Side-chain choices for an antibody against an Asgard AsnC/Lrp protein

How does an antibody grip a surface where acidic and basic side chains mingle with exposed backbone and patches of hydrocarbon? Every polar group it buries gives up water and needs a partner in return. That is the problem posed by our target, an AsnC/Lrp transcription regulator ligand-binding domain protein from the Asgard archaea.

Here is the target: MVSVVVLIKAEAGTIWDACKHITEIDGITRADVVTGPYDVIAYAELPSVEDLRRLMKSVHEVEGINRTETCVSI

And here is the starting antibody Fv: VH: QVQLQQSGPRLVRPSQTLSLTCAISGDSITNGRVFWSWIRQSPSRGLEWLGRTIRSQIWLNDYAVSVKSRITVNPDTSRNQFTLQLNSVTPEDTALYYCARLLKLFRMKKFDYWGQGTLVTVSS VL: QSALTQPASVSGSPGQSITISCTGTSSDVSRYDYRSWYQQHPDKAPKVLLYDVSTRASGVSSRFSGSKSGNTASLTISGLQAEDQADYHCSSYARSNPEVFGGGTKLTVL

Modelled complex:
């Protein structure tokens, strides 16, 4: 299992809807709307690093996502 | 051992609100790794997913398009249970109603625990 | 809203193999590779058999297998037994609904 944190910047006015859609993505265990330089922090658990590309494709398909930074636990 | 115990009336009059409760033991309603769901079954439509709730930072709800204007799913953390409310029922809402837990893990998504079912009849 | 199509009924004799199909008939479902299968005996709640197309749930006999080709998933029951007589439901994701079920298939063991 690989643990991943995704830091998400979203369009103003879409943050809560984006967080809801992120939470529903297969592999996302939790997503929170936060203060600070990012708008949403999402947590994922995946069988392998190879699954990360599919996860991130699904994340970027969510309306209102501007940019993401992905942290993989080692 | 997770168990889902359903309760609620079996007869509802047209235009009234159908209300059912699902009590959870062996898990917490605030378990953010599962969805708490309502599904109904009728001979004409088979299994029909109605809606779900999950605890994230806040409660997140999703409802089937066919009932979205009439349905509410409410969690109750103090009783470790969740309810279905379906407003303005008609005889077409007559069905066997189930609550179920949907496991949310990557590639392991499944309804793994179901309530016993409640047959609700909508008639005069 | 039957975005998944199953045959209404299938039948087989003890010892035979039978296959139940489940086809995504709309673009809303056909984008997703996910399929699950549930068995339901009379007067009982459904029970998960397979998830992620072919993975057996805990305690499910290896006589139950799953596959998918294109938009059609298949549940195969080998060595058919009398207790396999039940209704079988497939499910998937849809863009409009996070969960959809097929219309169900009644299996009769002759």
């Amino acid at each position: 299992m690989v643990s991943v944190v995704v830091l998400i910047k979203a369009e103003a006015g879409t943050i809560w809807d984006a967080c809801k859609h992120i939470t529903e993505i297969d592999g996302i265990t939790r997503a929170d709307v936060v203060t600070g330089p990012y708008d949403v922090i999402a947590y994922a658990e995946l069988p392998s690093v190879e699954d990360l590309r599919r996860l991130m494709k699904s994340v970027h398909e969510v309306e209102g996502i501007n940019r993401t930074e992905t942290c993989v636990s080692i | 051992q997770v168990q889902l115990q359903q309760s609620g009336p079996r007869l509802v009059r047209p235009s009234q609100t159908l209300s059912l409760t699902c009590a959870i033991s062996g898990d917490s309603i605030t378990n953010g790794r599962v969805f708490w769901s309502w599904i109904r079954q009728s001979p004409s439509r088979g299994l029909e997913w109605l809606g779900r709730t999950i605890r994230s930072q806040i409660w997140l709800n999703d409802y089937a398009v066919s009932v979205k204007s009439r349905i509410t799913v409410n969690p109750d953390t103090s009783r470790n249970q969740f309810t279905l409310q379906l407003n303005s029922v008609t005889p077409e809402d007559t069905a066997l109603y189930y609550c179920a837990r949907l496991l949310k893990l990557f590639r392991m998504k499944k309804f793994d625990y179901w309530g016993q079912g409640t047959l609700v009849t909508v008639s005069s | 809203q039957s975005a998944l199509t199953q045959p209404a009924s299938v039948s087989g004799s003890p010892g035979q193999s039978i296959t139940i199909s489940c086809t995504g008939t709309s673009s809303d479902v056909s984008r997703y590779d996910y399929r699950s299968w549930y068995q339901q005996h009379p007067d009982k709640a459904p029970k998960v058999l397979l998830y992620d197309v072919s993975t057996r749930a805990s305690g499910v006999s290896s006589r139950f297998s799953g596959s998918k080709s294109g938009n059609t998933a298949s549940l195969t029951i080998s060595g058919l037994q009398a207790e396999d007589q039940a209704d079988y439901h497939c499910s998937s994701y849809a863009r409009s609904n996070p969960e959809v079920f097929g219309g169900g298939t009644k299996l009769t063991v002759l």

All the structures are models, and every verdict on binding is a prediction drawn from them, not a measurement. Numbering runs sequentially along each chain, without an antibody scheme. The antibody's chains are called heavy and light, and each variant is compared with the baseline, the best design so far.

1. We begin in CDR-H2 with heavy S56→Q + Q57→S. The original serine hydrogen-bonds to the backbone of target A31, while the original glutamine lies against target D32 and V33 and bonds to the latter's backbone. The pair is strongly disfavored by the calculation. No reliable pose emerges, and we cannot divide the blame between the mutations.

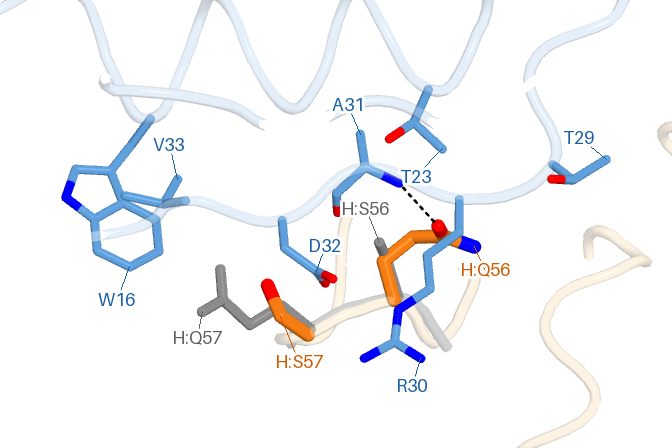
Heavy S56→Q + Q57→S near target A31, D32 and V33, with old side chains gray, new ones orange and target residues blue. These views use one predicted model apiece and draw its polar contacts as dashes; a bond that most other predictions lack is treated as absent in the text.

2. Now take heavy S56→W alone, replacing the serine that bonds to target A31. Predicted binding is much weaker, and the model cannot place the antibody with confidence. A broad, rigid indole may be hard to accommodate against this target strand.

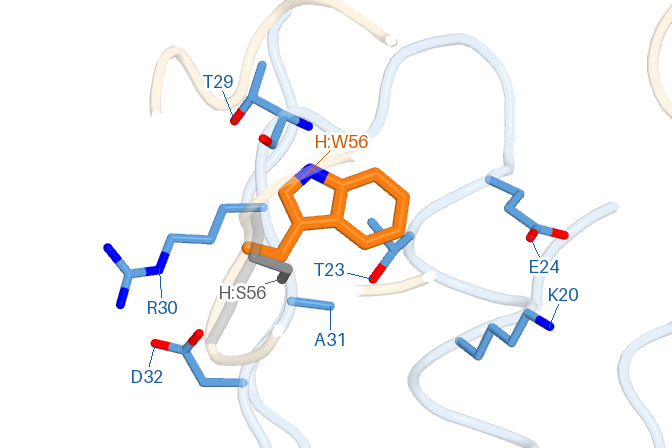
Heavy S56→W, laid onto the baseline pose, near target T23, R30 and A31.

3. Heavy R33→H + R107→A changes both CDR-H1 and CDR-H3. Heavy R33 rests on target T29 and forms a salt bridge with target E45; heavy R107 bonds through its backbone to target D26, close to the like charge of target R54. The variant ranks far lower, with no dependable pose. Losing the salt bridge is a plausible cause, but neither mutation is isolated.

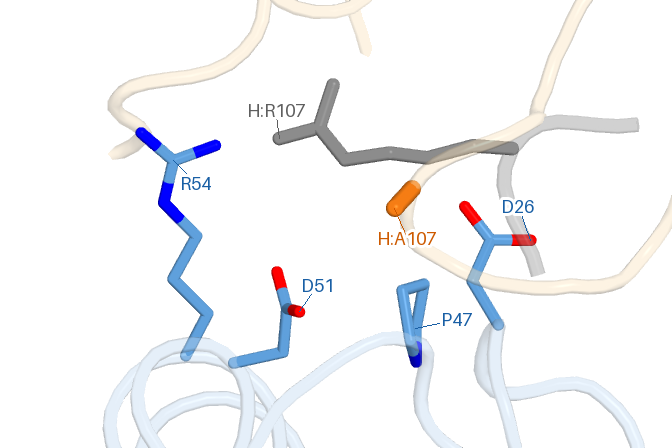
Heavy R107→A near target D26, P47, D51 and R54.

4. Heavy S56→T keeps a hydroxyl where serine meets the backbone of target A31, and adds a methyl group. It is computed to be highly unfavorable. The geometry is uncertain, but branching so near the main chain could crowd that hydrogen bond.

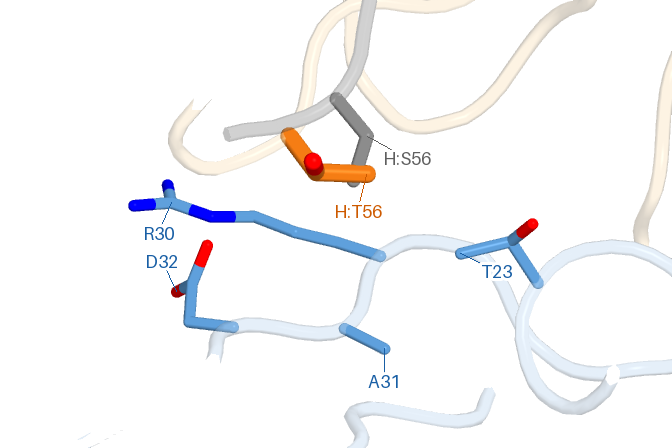
Heavy S56→T beside target R30, A31 and D32.

5. Heavy S56→D offers target A31 a carboxylate in place of the hydroxyl. This is predicted to destabilize the complex greatly, and no clear arrangement results. Charged aspartate cannot donate a side-chain hydrogen bond, and nearby target D32 may repel it.

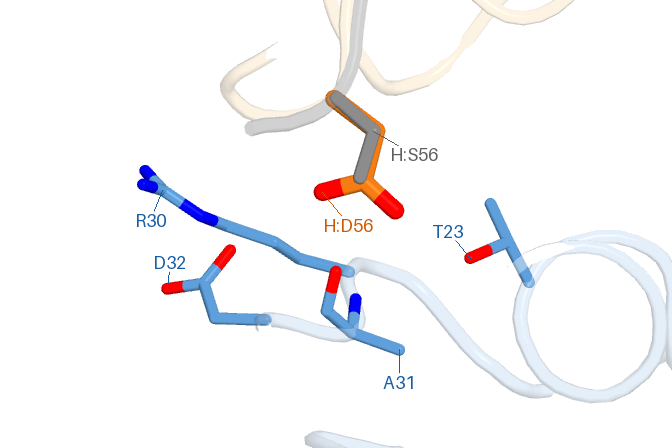
Heavy S56→D, overlaid on the baseline pose, with target R30, A31 and D32.

6. In CDR-H1, heavy G32→T adds a side chain to a residue that only grazes target T29. The variant ranks far lower and yields no trustworthy pose. So faint a contact does not explain the loss; perhaps the loop needs glycine's compactness or its unusual backbone angles.

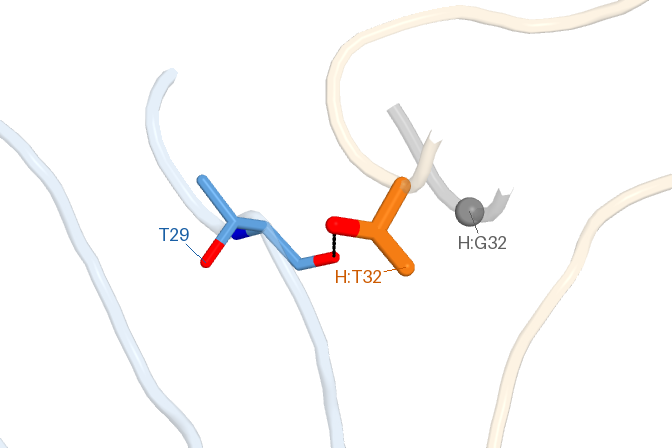
Heavy G32→T next to target T29.

7. Over in CDR-H3, heavy K104→T shortens a lysine that leans on target T23 and hydrogen-bonds to the backbone of target T23 and I28. Predicted binding is far weaker. Without a credible pose, we can only infer that threonine lacks the reach and charge to engage those carbonyls.

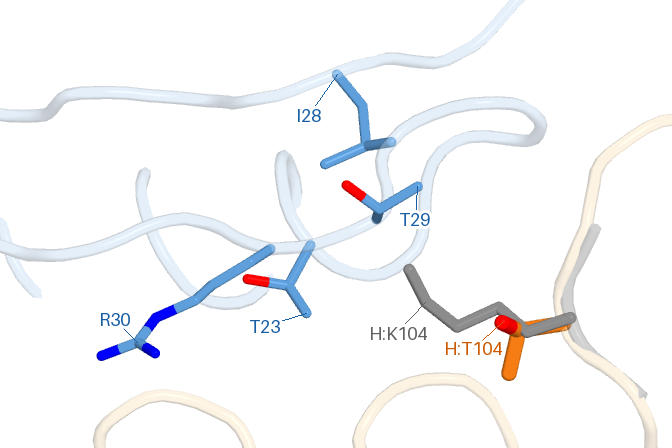
Heavy K104→T, laid onto the baseline pose, near target T23 and I28.

8. Consider heavy F35→Y + L60→F. The CDR-H1 phenylalanine has no consistent target contact, and the CDR-H2 leucine sits against target K20 and T23. The pair is favored by the calculation and becomes the baseline. Heavy Y35 brushes target T23 and E24, while heavy F60 covers target W16, C19 and K20. The ring probably suits this helix face, though the tyrosine may also contribute.

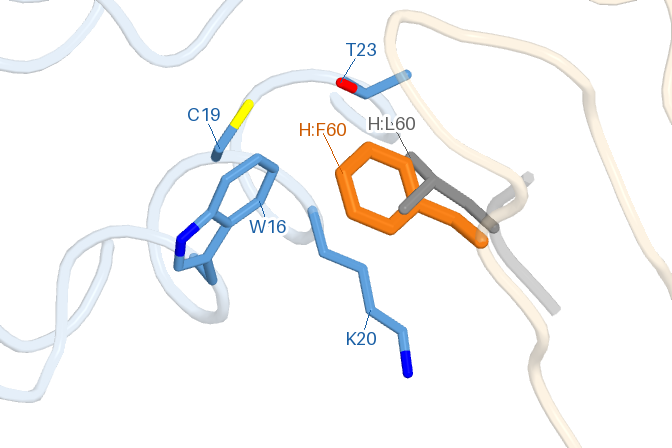
Heavy L60→F with target W16, C19, K20 and T23.

9. Heavy F106→N puts a small amide in place of a CDR-H3 ring nestled among target D26, G27, L46, P47 and D51. The variant ranks lower. The antibody shifts: the asparagine now touches target E24, with a hydrogen bond between their backbones, and heavy R107 loses its bond to target D26. The new contact apparently cannot repay what is lost.

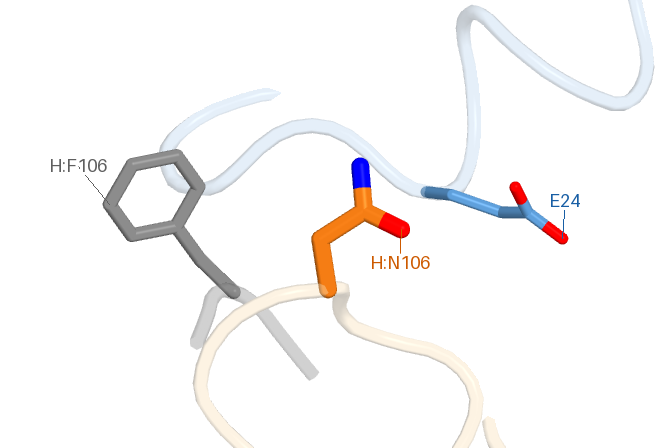
Heavy F106→N near target E24, with the old binder laid onto the new pose.

10. Heavy Q57→K replaces a glutamine that, in this baseline, contacts target W16, D32 and V33 and bonds to the V33 backbone. It is strongly disfavored by the calculation, leaving the pose unresolved. You might expect lysine to pair with target D32, but the amide's fit to the strand seems to matter more.

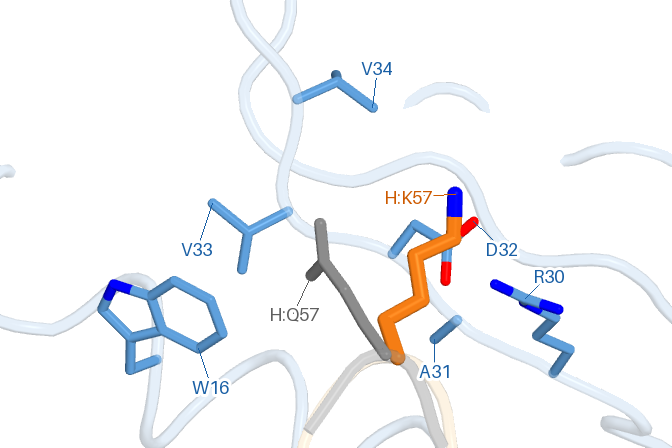
Heavy Q57→K, overlaid on the baseline pose, near target W16, D32 and V33.

11. Heavy F60→N + F106→P exchanges the ring on target W16, C19 and K20 and the ring around target G27, L46 and P47. Predicted binding is much weaker, with no convincing placement. Lost aromatic packing is a likely cause, and proline may also distort CDR-H3, but these effects cannot be separated.

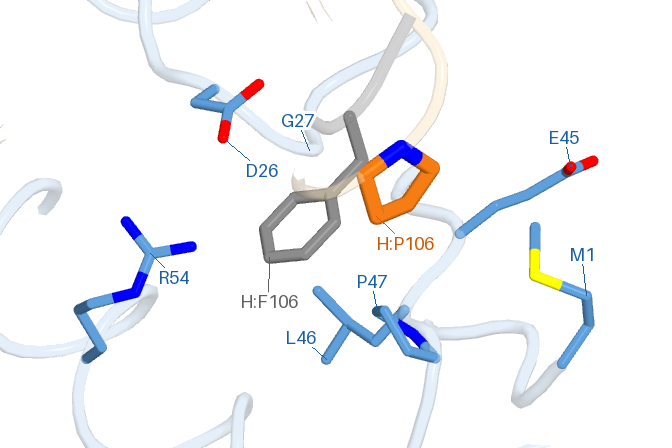
Heavy F106→P among target D26, G27, L46 and P47.

12. Heavy Q57→S + I58→R alters neighbors that both touch target W16, the glutamine also bonding to target V33. The pair is computed to be very unfavorable, and its structure is uncertain. Serine may fall short of the strand, arginine may suit the tryptophan less well than isoleucine does, or both.

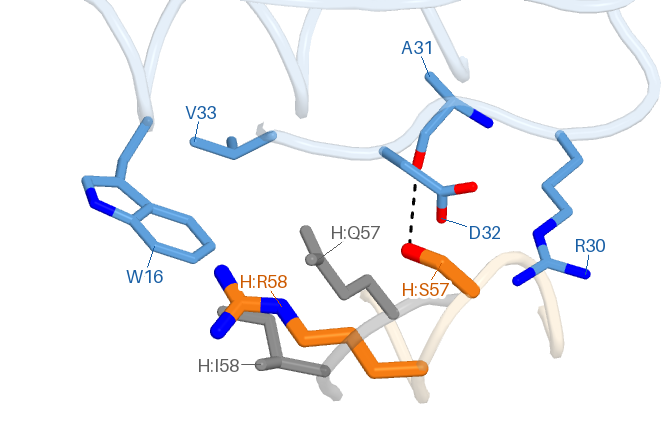
Heavy Q57→S + I58→R near target W16, D32 and V33.

13. Heavy K104→Q substitutes a fairly long, neutral donor for the lysine, which here bonds to the backbone of target I28. The variant ranks far lower, without a reliable pose. Since glutamine can donate hydrogen bonds too, lysine's charge or extra reach probably matters.

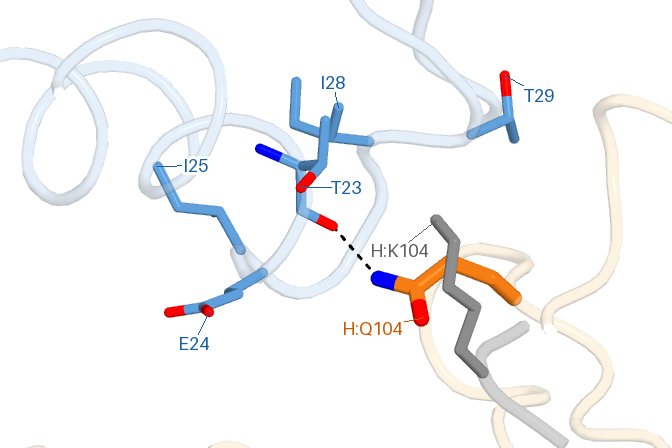
Heavy K104→Q beside target T23, E24 and I28.

14. Heavy F60→M + L105→G replaces the ring on target W16, C19 and K20, along with a CDR-H3 leucine that skims target D26. Predicted binding is weaker. Methionine contacts target C19, K20 and T23, and glycine lightly touches target D26 and G27. Losing the contact with target W16 may be the cost, though this pair alone cannot establish that.

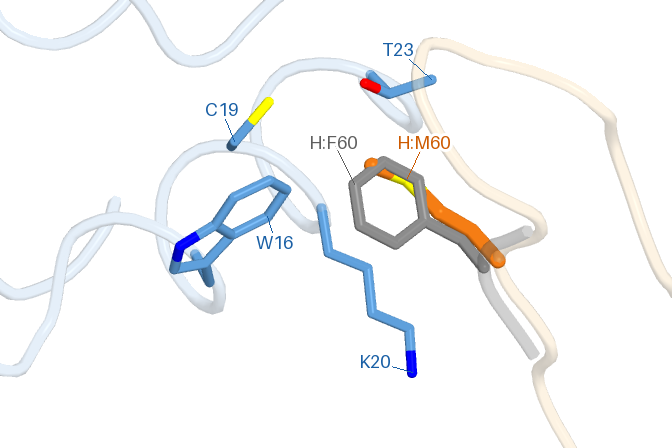
Heavy F60→M with target W16, C19, K20 and T23.

15. Heavy S56→Q now comes alone, at the serine bonded to target A31. It is predicted to stabilize the complex, and we carry it forward. Glutamine keeps the backbone bond and adds packing against target T23 and R30, presumably because it is a flexible, neutral donor with a slim stem. This casts suspicion on heavy Q57→S in variant 1, although the baseline has changed since then.

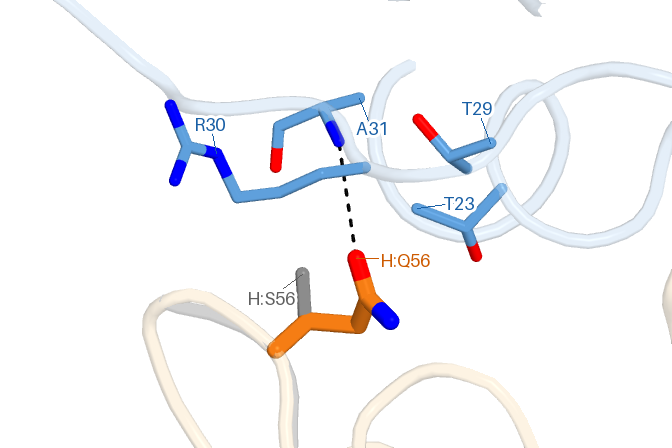
Heavy S56→Q near target T23, R30 and A31.

16. We revisit heavy K104→T on this baseline, where lysine bonds to the backbone of target T23 and I28. The mutation is computed to be highly unfavorable, and no well-defined pose appears. The changes elsewhere seem not to relieve the need for a long, charged donor.

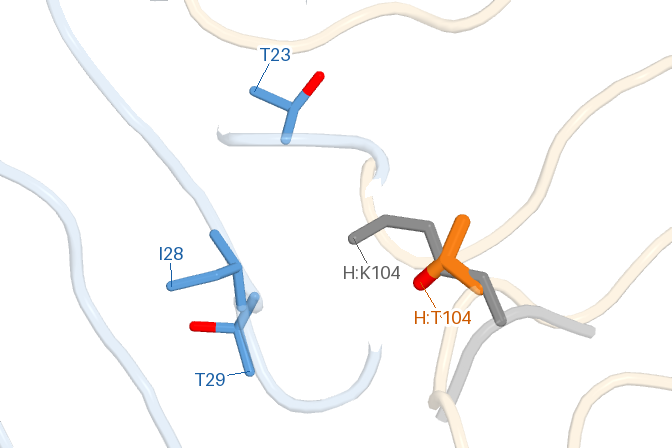
Heavy K104→T, laid onto the baseline pose, with target T23, I28 and T29.

17. Heavy L105→G, on its own, removes the side chain of a residue in glancing contact with target D26. The variant ranks higher and becomes the baseline. Glycine makes the same faint contact, so contacts do not explain the gain; the loop may simply settle more easily. The result points toward methionine as the liability in variant 14, albeit on a different baseline.

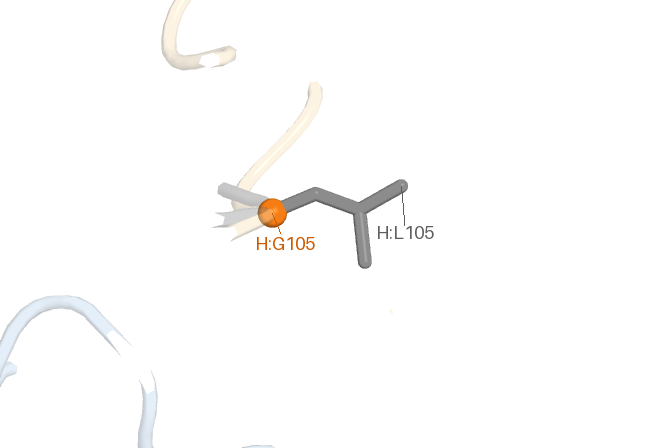
Heavy L105→G, with no target residue close enough to be drawn.

18. Heavy R33→E reverses the charge of the arginine that lies on target T29 and pairs with target E45. It is predicted to destabilize the complex severely. The model offers no firm pose, but the likely reason is that a salt bridge gives way to repulsion between carboxylates.

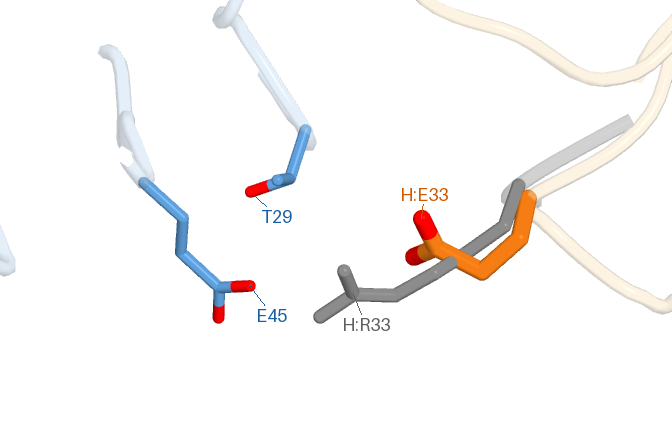
Heavy R33→E, overlaid on the baseline pose, near target T29 and E45.

The best design overall carries heavy F35→Y + S56→Q + L60→F + L105→G, leaves the light chain unchanged, and ranks far higher than the start.

Here is its sequence: VH: QVQLQQSGPRLVRPSQTLSLTCAISGDSITNGRVYWSWIRQSPSRGLEWLGRTIRQQIWFNDYAVSVKSRITVNPDTSRNQFTLQLNSVTPEDTALYYCARLLKGFRMKKFDYWGQGTLVTVSS VL: QSALTQPASVSGSPGQSITISCTGTSSDVSRYDYRSWYQQHPDKAPKVLLYDVSTRASGVSSRFSGSKSGNTASLTISGLQAEDQADYHCSSYARSNPEVFGGGTKLTVL

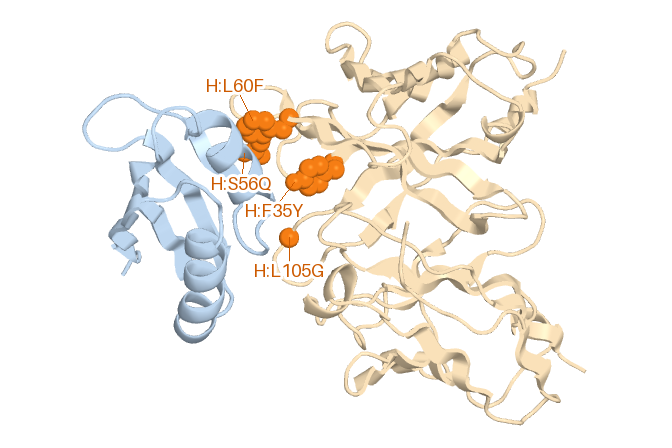
The whole final complex, with the target pale blue, the binder pale orange and side chains that differ from the start as orange spheres.

So what does this target want? The predictions favor a heavy-chain interface that satisfies exposed target backbone: glutamines at heavy 56 and 57 for target A31 and V33, and lysine at heavy 104 for target T23 and I28. They favor aromatic rings at heavy 60, over the target helix bearing W16, and at heavy 106, by target L46 and P47. Glycine is preferred to leucine at heavy 105, while tyrosine at heavy 35 is never tested alone.

Opposite charges complete the modeled interface, with heavy R33 facing target E45, heavy R52 facing target E24, and heavy D62 facing target K20, though the latter pairs go untested.

The predictions argue against an acid at heavy 33, shorter neutral residues at heavy 104, lysine at heavy 57, threonine for glycine at heavy 32, and giving up either ring. At heavy 56 they disfavor tryptophan, threonine and aspartate yet favor glutamine, so shape and hydrogen bonding appear to be better guides there than size alone.